Engineer: The target is the Transposase IS200 like protein from Planctomycetia.

Target sequence: MPRPPRADEAGGLYHALNRANMRAEIFRKPEDYEAFERILAEGLELCEVELYSYQLMPNHYHLVLRPLADGEMSRFMGWVGGTHTMRRG

Starting binder: RIIYKFPYALAYLYALAAGEPPPRTREERRALERRMEEEYGITTVRFDDDDDDDDDEEEFEEARRWVEENASPEDLEEARAFFRFLAAQ

Predicted starting complex, target first:
């Protein structure tokens, strides 16, 4: 096996990036940012991750986080992204 | 638990905290990211698709302008506090 990255291992420190498809703006108004912050808070209740920082830009976001069990970062990122897309009007 | 909010990519915060100029090219940003990752044990993971990097250029220009024109002692202190916090985790 090639030298694997430390992807989504419990205890690893990750800088996770997600970008809107086709560079669509995802944060236009203060309400958009606030809604995303609520989604983050909800995800932290559902997934075993520690969130240390977030950077919200108009068309993408970056998180710095640590999964507390294997696979929890991907679960968190998937839930956040999916919920954000569902709730965006 | 403290969660830090930043308007810019982590590499720019790292440069600010280190007292270095913000990266001016994509290559400089990647090099700075690698150094940050080595120093703090961070692994970068993308959850986006294979779209181009034009959004990085807008983020890059905005962050550089902000740091050059507006970085305050408080912004520097917060960036340094964040990286000290990461080192303790």
């Amino acid at each position: 096996m090639p030298r694997p990255p430390r992807a989504d291992e419990a205890g690893g420190l990750y800088h996770a990036l997600n970008r809107a498809n086709m560079r669509a703006e995802i944060f236009r108004k203060p309400e958009d940012y606030e809604a995303f912050e609520r989604i983050l808070a909800e995800g932290l209740e559902l997934c075993e991750v520690e969130l240390y920082s977030y950077q919200l830009m108009p068309n993408h976001y970056h998180l710095v986080l640590r999964p507390l069990a294997d696979g929890e970062m991907s679960r968190f990122m998937g839930w956040v992204g999916g919920t954000h897309t569902m709730r965006r009007g | 638990r403290i969660i830090y909010k930043f308007p810019y990519a982590l590499a720019y915060l790292y440069a600010l905290a280190a007292g270095e100029p913000p990266p001016r090219t994509r290559e400089e940003r990647r090099a700075l990211e690698r150094r940050m990752e080595e120093e703090y044990g961070i692994t970068t993971v993308r959850f986006d698709d294979d779209d181009d990097d034009d959004d990085d250029e807008e983020e890059f220009e905005e962050a550089r302008r902000w740091v050059e024109e507006n970085a305050s002692p408080e912004d520097l202190e917060e960036a340094r506090a964040f990286f000290r916090f990461l080192a303790a985790q």

Analyst: All structures and binding effects here are computed predictions, not measurements.

Engineer: What does Tyr4Phe + Glu59Tyr + Leu86Ala do to the binder?

Analyst: Originally, Tyr4 pairs its backbone with target Tyr52 and Tyr54, Glu59 contacts target Met57 and His60, and Leu86 rests against target Leu13 and Tyr52. The variant underperforms badly in silico. That pairing disappears, while Tyr59 and Ala86 only graze the target, so several losses may contribute.

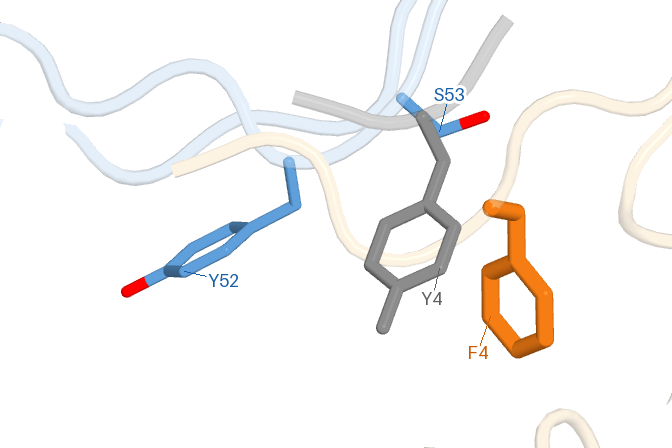
Tyr4Phe beside target Tyr52 and Ser53, with old side chains gray, new ones orange and target residues blue. The close-ups each come from a single predicted structure, whose polar contacts are dashed; only those that persist from model to model count as bonds in the text.

Engineer: And Phe6His + Arg46Met + Phe85Arg?

Analyst: Phe6 lies against target Ser53 and bonds to Tyr54's backbone; Arg46 touches target Leu17, and Phe85 target Tyr52. Binding is predicted to suffer. Met46 keeps its contact, but His6 and Arg85 largely disengage, suggesting those sites prefer nonpolar side chains.

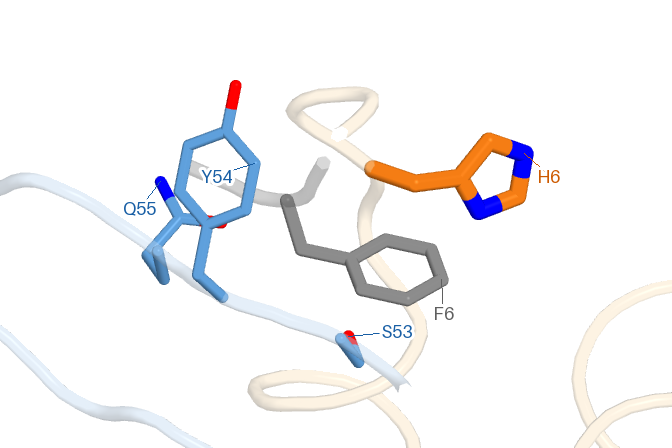
Phe6His near target Ser53, Tyr54 and Gln55.

Engineer: What about Glu59Ser + Leu86Glu?

Analyst: These again replace the partners of target Met57 and His60, and of Leu13 and Tyr52. The pair is predicted to be severely damaging. Ser59 hydrogen-bonds to target His62 and Glu86 forms a salt bridge with target Arg66, but the binder shifts. Polar links apparently cannot compensate for the lost packing.

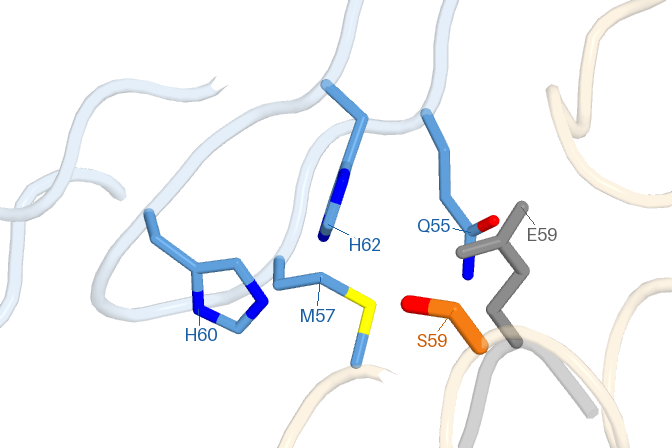
Glu59Ser near target Met57, His60 and His62, with the old binder overlaid on the new pose.

Engineer: How does Thr44Ser + Phe85Leu fare?

Analyst: Thr44 hydrogen-bonds to target His15, and Phe85 leans on target Tyr52. This underperforms in silico. Ser44 preserves the bond, whereas Leu85 makes no lasting contact, perhaps lacking the reach.

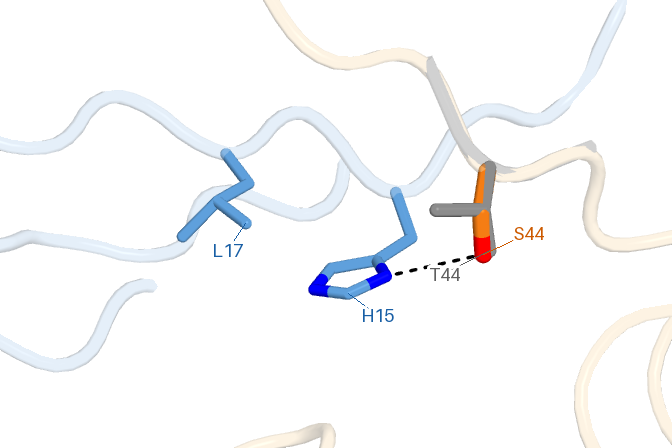
Thr44Ser beside target His15 and Leu17.

Engineer: And Tyr4Phe + Phe6Lys + Ala9Pro?

Analyst: Tyr4 and Phe6 line target Tyr52 through Tyr54, while Ala9 brushes target His62. Together, the replacements are predicted to impair binding. Phe4 loses the backbone pairing, Lys6 detaches, and Pro9 merely skims target Gln55. Binder Lys5 also loses its salt bridge with target Glu37, so this whole segment seems loosened.

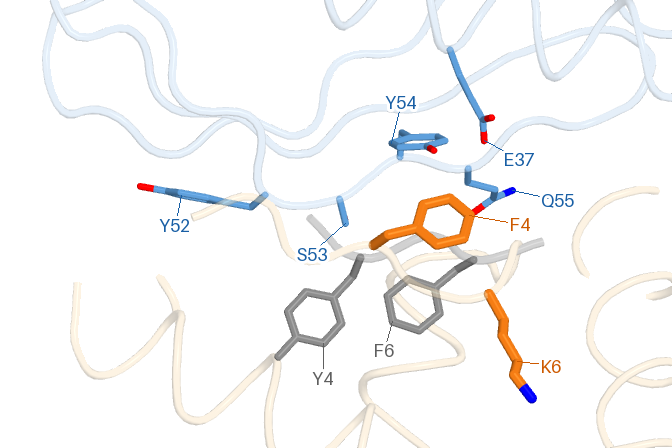
Tyr4Phe and Phe6Lys near target Glu37 and Tyr52 through Gln55.

Engineer: What happens with Glu59Arg + Phe85Met?

Analyst: Glu59 starts against target Met57 and His60, and Phe85 against target Tyr52. The variant is predicted to be tolerated, though the baseline stays. Flexible, nonpolar Met85 still reaches Tyr52. Arg59 hydrogen-bonds to target Asn59, possibly offsetting repulsion from target Arg19.

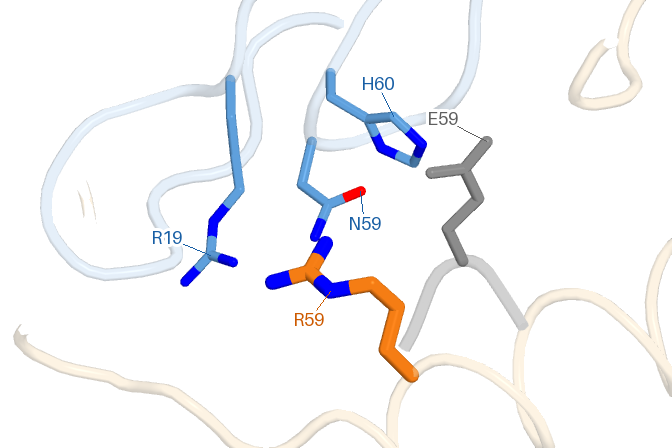
Glu59Arg near target Arg19, Asn59 and His60, with the old binder overlaid on the new pose.

Engineer: And Thr43Ile + Arg46Met + Asp49Ser?

Analyst: Thr43 pairs its backbone with target Leu13 and His15 and touches target Tyr14. Arg46 meets target Leu17; Asp49 has no stable partner. Predicted binding holds level, and nothing is adopted. Ile43 retains the pairing and adds target Arg6, while Ser49 stays free. Met46 still covers Leu17, suggesting the charge there is dispensable.

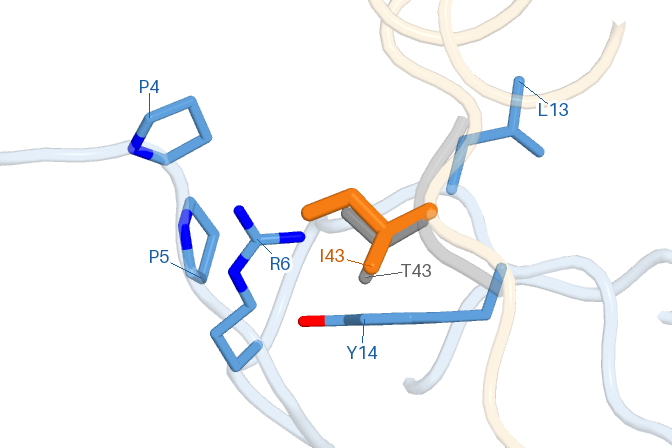
Thr43Ile near target Arg6, Leu13 and Tyr14.

Engineer: What of Ala9Pro + Tyr14Phe + Asp53Glu?

Analyst: Ala9 grazes target His62, the binder's Tyr14 has no regular target contact, and Asp53 forms a salt bridge with target Arg19. The result is neutral in silico, leaving the baseline unchanged. Pro9 gains packing against target Met57 while Glu53 loses the bridge, changes that may cancel.

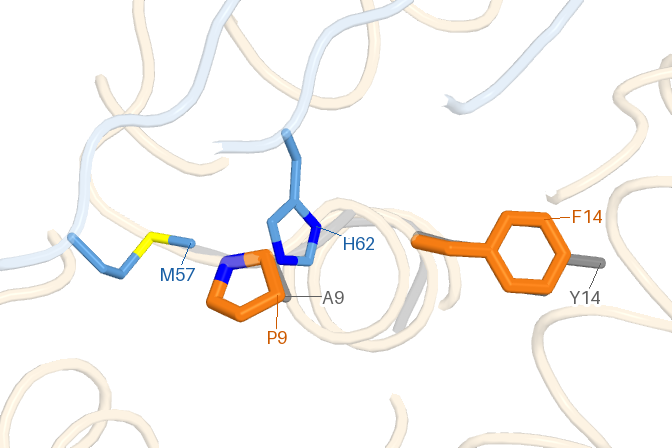
Ala9Pro and Tyr14Phe, with target Met57 and His62.

Engineer: And Tyr8Val + Ala9Pro + Asp48Gly?

Analyst: Tyr8 and Ala9 lightly touch target Gln55 and His62 respectively, and Asp48 lies against target Arg19. This variant outperforms in silico and becomes the baseline. Pro9 now nestles against target Met57 and His62, while Val8 and Gly48 make only glancing contacts. Proline's ring plausibly fills space and stiffens the loop, but earlier proline variants showed no predicted gain, so its companions may matter.

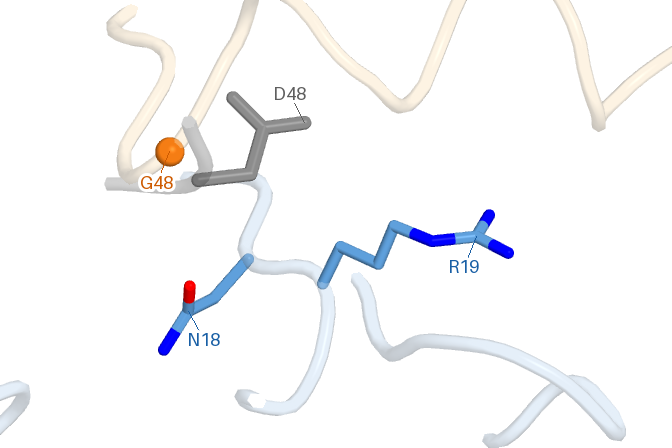
Asp48Gly beside target Asn18 and Arg19.

Engineer: From there, what does Tyr4Val + Pro9Ala do?

Analyst: Besides its backbone pairing, Tyr4 covers target Ser53; Pro9 contacts target Met57 and His62. The combination is predicted to impair binding. Val4 keeps the pairing but loses Ser53, and Ala9 hardly reaches the target. Either loss of bulk could be responsible.

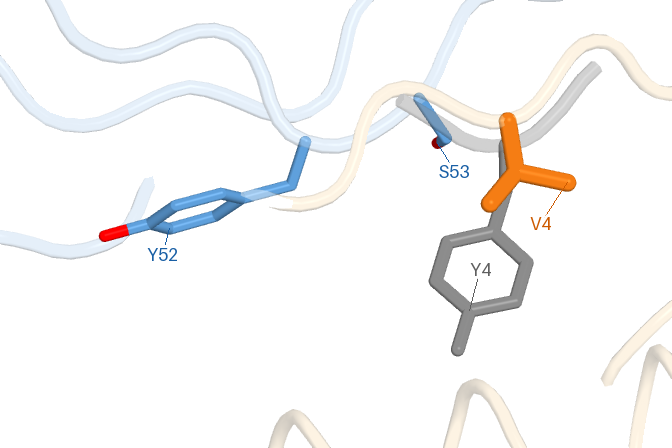
Tyr4Val beside target Tyr52 and Ser53.

Engineer: And Lys5Tyr + Leu10Asn?

Analyst: Lys5 bridges to target Glu37 and touches Tyr54, while Leu10 sits against target His15 and Val64. Both are predicted to be tolerated together, without displacing the baseline. Tyr5 packs against target Tyr54 and Leu56, and Asn10 hydrogen-bonds to target Gln55, perhaps substituting for the old contacts.

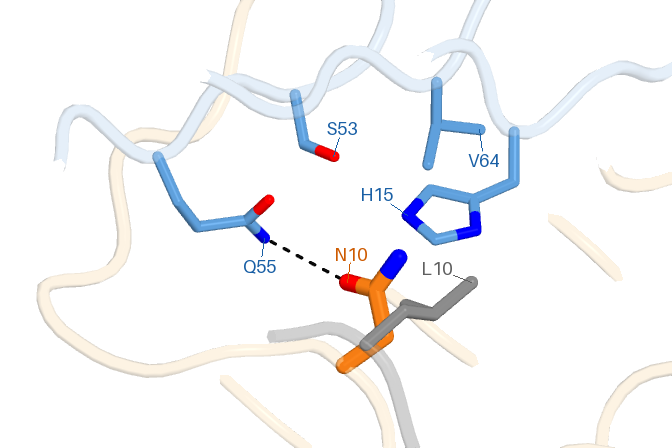
Leu10Asn among target His15, Ser53, Gln55 and Val64.

Engineer: How about Phe6Val + Glu59Asp?

Analyst: Phe6 contacts target Ser53 and Tyr54, and Glu59 target Met57 and His60. This falls behind the baseline in silico. Val6 retains only its backbone bond, and Asp59 switches its hydrogen bond from His60 to target Asn59. Binder Phe82 also leaves target Tyr52 and Val64, so thinner packing is a likely cause.

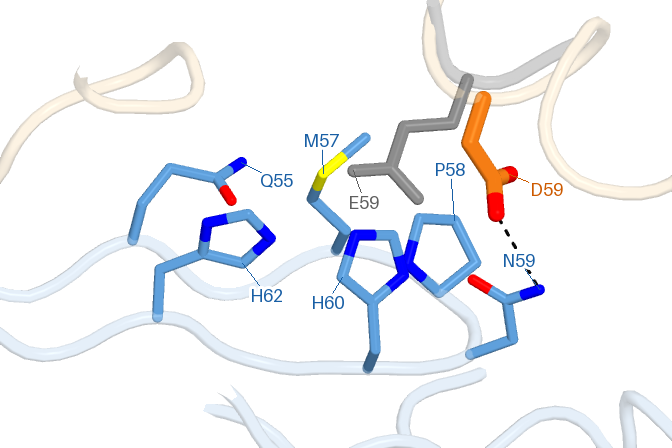
Glu59Asp near target Met57, Asn59 and His60.

Engineer: And Val8Thr + Thr43Phe?

Analyst: Val8 skims target Gln55, and Thr43 runs alongside target Leu13 through His15. The predicted damage is large. Phe43 preserves those contacts and Thr8 remains peripheral, yet the binder shifts, and its Ile3 and Tyr4 lose contact with target Tyr54. The local contacts don't explain why.

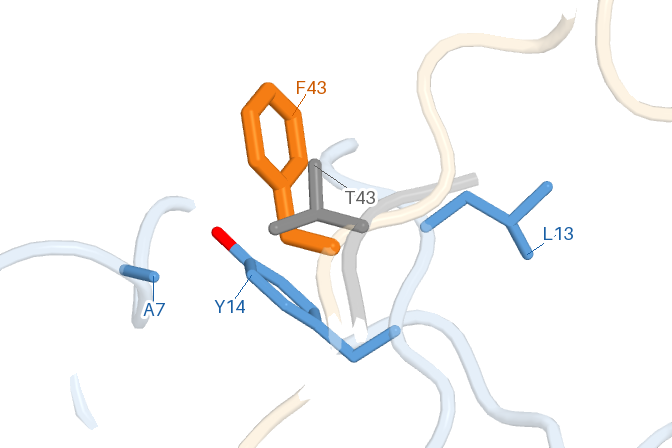
Thr43Phe near target Ala7, Leu13 and Tyr14.

Engineer: What does Asp49Gly + Glu59Val do?

Analyst: Asp49 lacks a steady partner, while Glu59 touches target Met57 and hydrogen-bonds to His60. The pair is predicted to be advantageous and joins the baseline. Val59 packs against both residues, and Gly49 brushes target Arg19 and Asn21. Binder Asp55 gains packing against target Arg23, and Asp56 a hydrogen bond to target Asn59. Valine may suit that patch, or glycine may let the acidic loop settle.

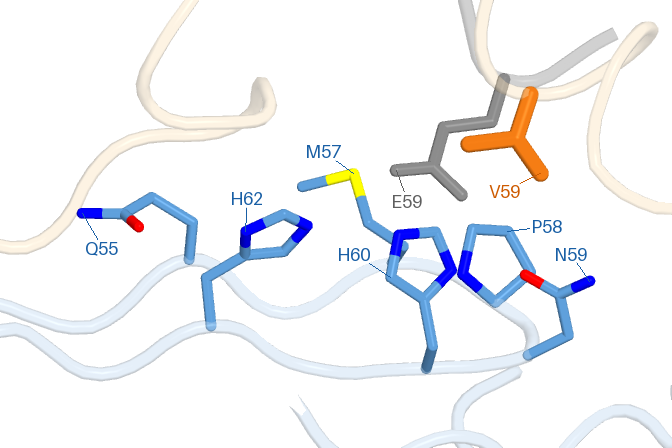
Glu59Val near target Met57, Asn59 and His60.

Engineer: And Thr43Arg + Asp56Glu + Val59Glu?

Analyst: Thr43 adjoins target Leu13 through His15, Asp56 engages target Arg19 and Asn59, and Val59 meets target Met57 and His60. This underperforms in silico. Arg43 adds a hydrogen bond to target Arg6's backbone, but Glu56 and Glu59 make only faint contacts, and binder Asp55 loses target Arg23. The longer side chains probably unsettle this region.

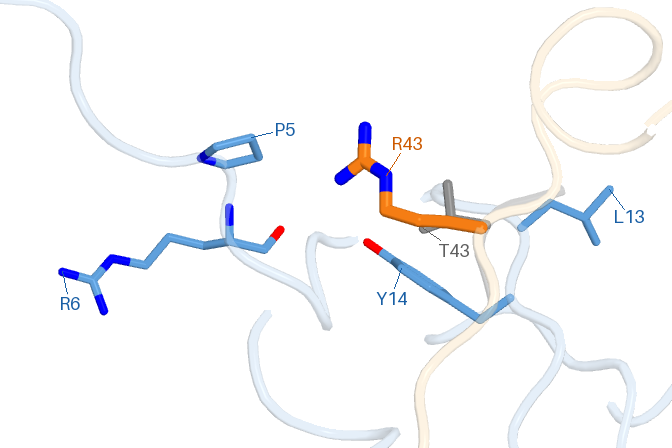
Thr43Arg near target Arg6, Leu13 and Tyr14.

Engineer: What about Ile3Tyr + Lys5Met + Leu10Phe?

Analyst: Ile3 rests on target Leu51 and Tyr54, Lys5 on target Glu37 and Tyr54, and Leu10 on target His15 and Val64. The variant is predicted to impair binding sharply. Phe10 keeps its partners, but Tyr3 takes over binder Tyr4's backbone pairing and Met5 forms no salt bridge. The segment appears to slip by one residue into a poorer fit.

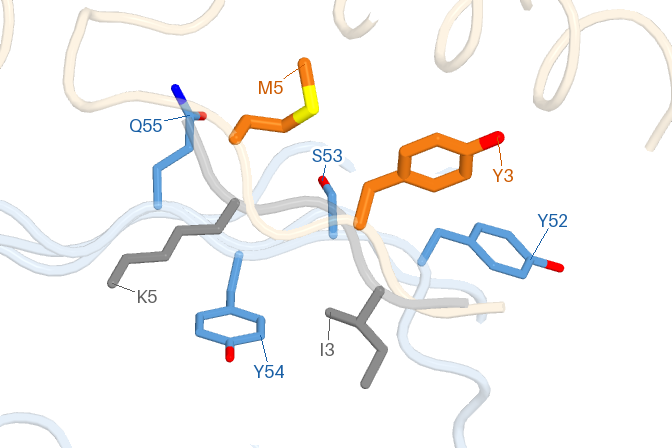
Ile3Tyr and Lys5Met along target Tyr52 through Gln55, with the old binder overlaid on the new pose.

Engineer: Which design comes out best?

Analyst: The one carrying Tyr8Val + Ala9Pro + Asp48Gly + Asp49Gly + Glu59Val. It far outperforms the start in silico, with a confidently predicted interface.

Final sequence: RIIYKFPVPLAYLYALAAGEPPPRTREERRALERRMEEEYGITTVRFGGDDDDDDDEEVFEEARRWVEENASPEDLEEARAFFRFLAAQ

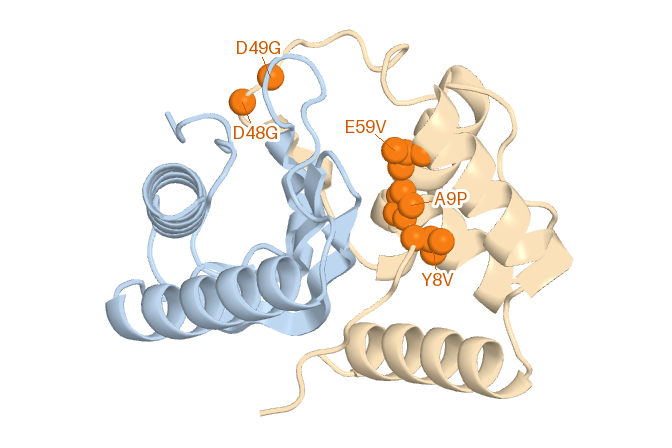
The final complex, target pale blue and binder pale orange, with side chains differing from the start as orange spheres.

Engineer: What does this target want from a binder?

Analyst: The predictions favor backbone pairing along two target strands: binder Tyr4 and Phe6 with target Tyr52 and Tyr54, and binder Thr43, Val45 and Phe47 with target Leu13, His15 and Leu17. Phe47, never varied, also packs against target Met73 and Met77.

Around that framework, they favor aromatics at binder positions 4 and 6, proline at 9 and valine at 59 against target Met57, and nonpolar Phe82, Phe85 and Leu86 around target Tyr52, with methionine tolerated at 85. Glycines at 48 and 49 accompany the predicted gains, and loop aspartates complement target Arg19 and Arg23.

They disfavor shrinking or adding charge at binder positions 6, 85 and 86, and combinations that displace the N-terminal pairing. Since replacements always came in groups, each single-position preference remains an inference.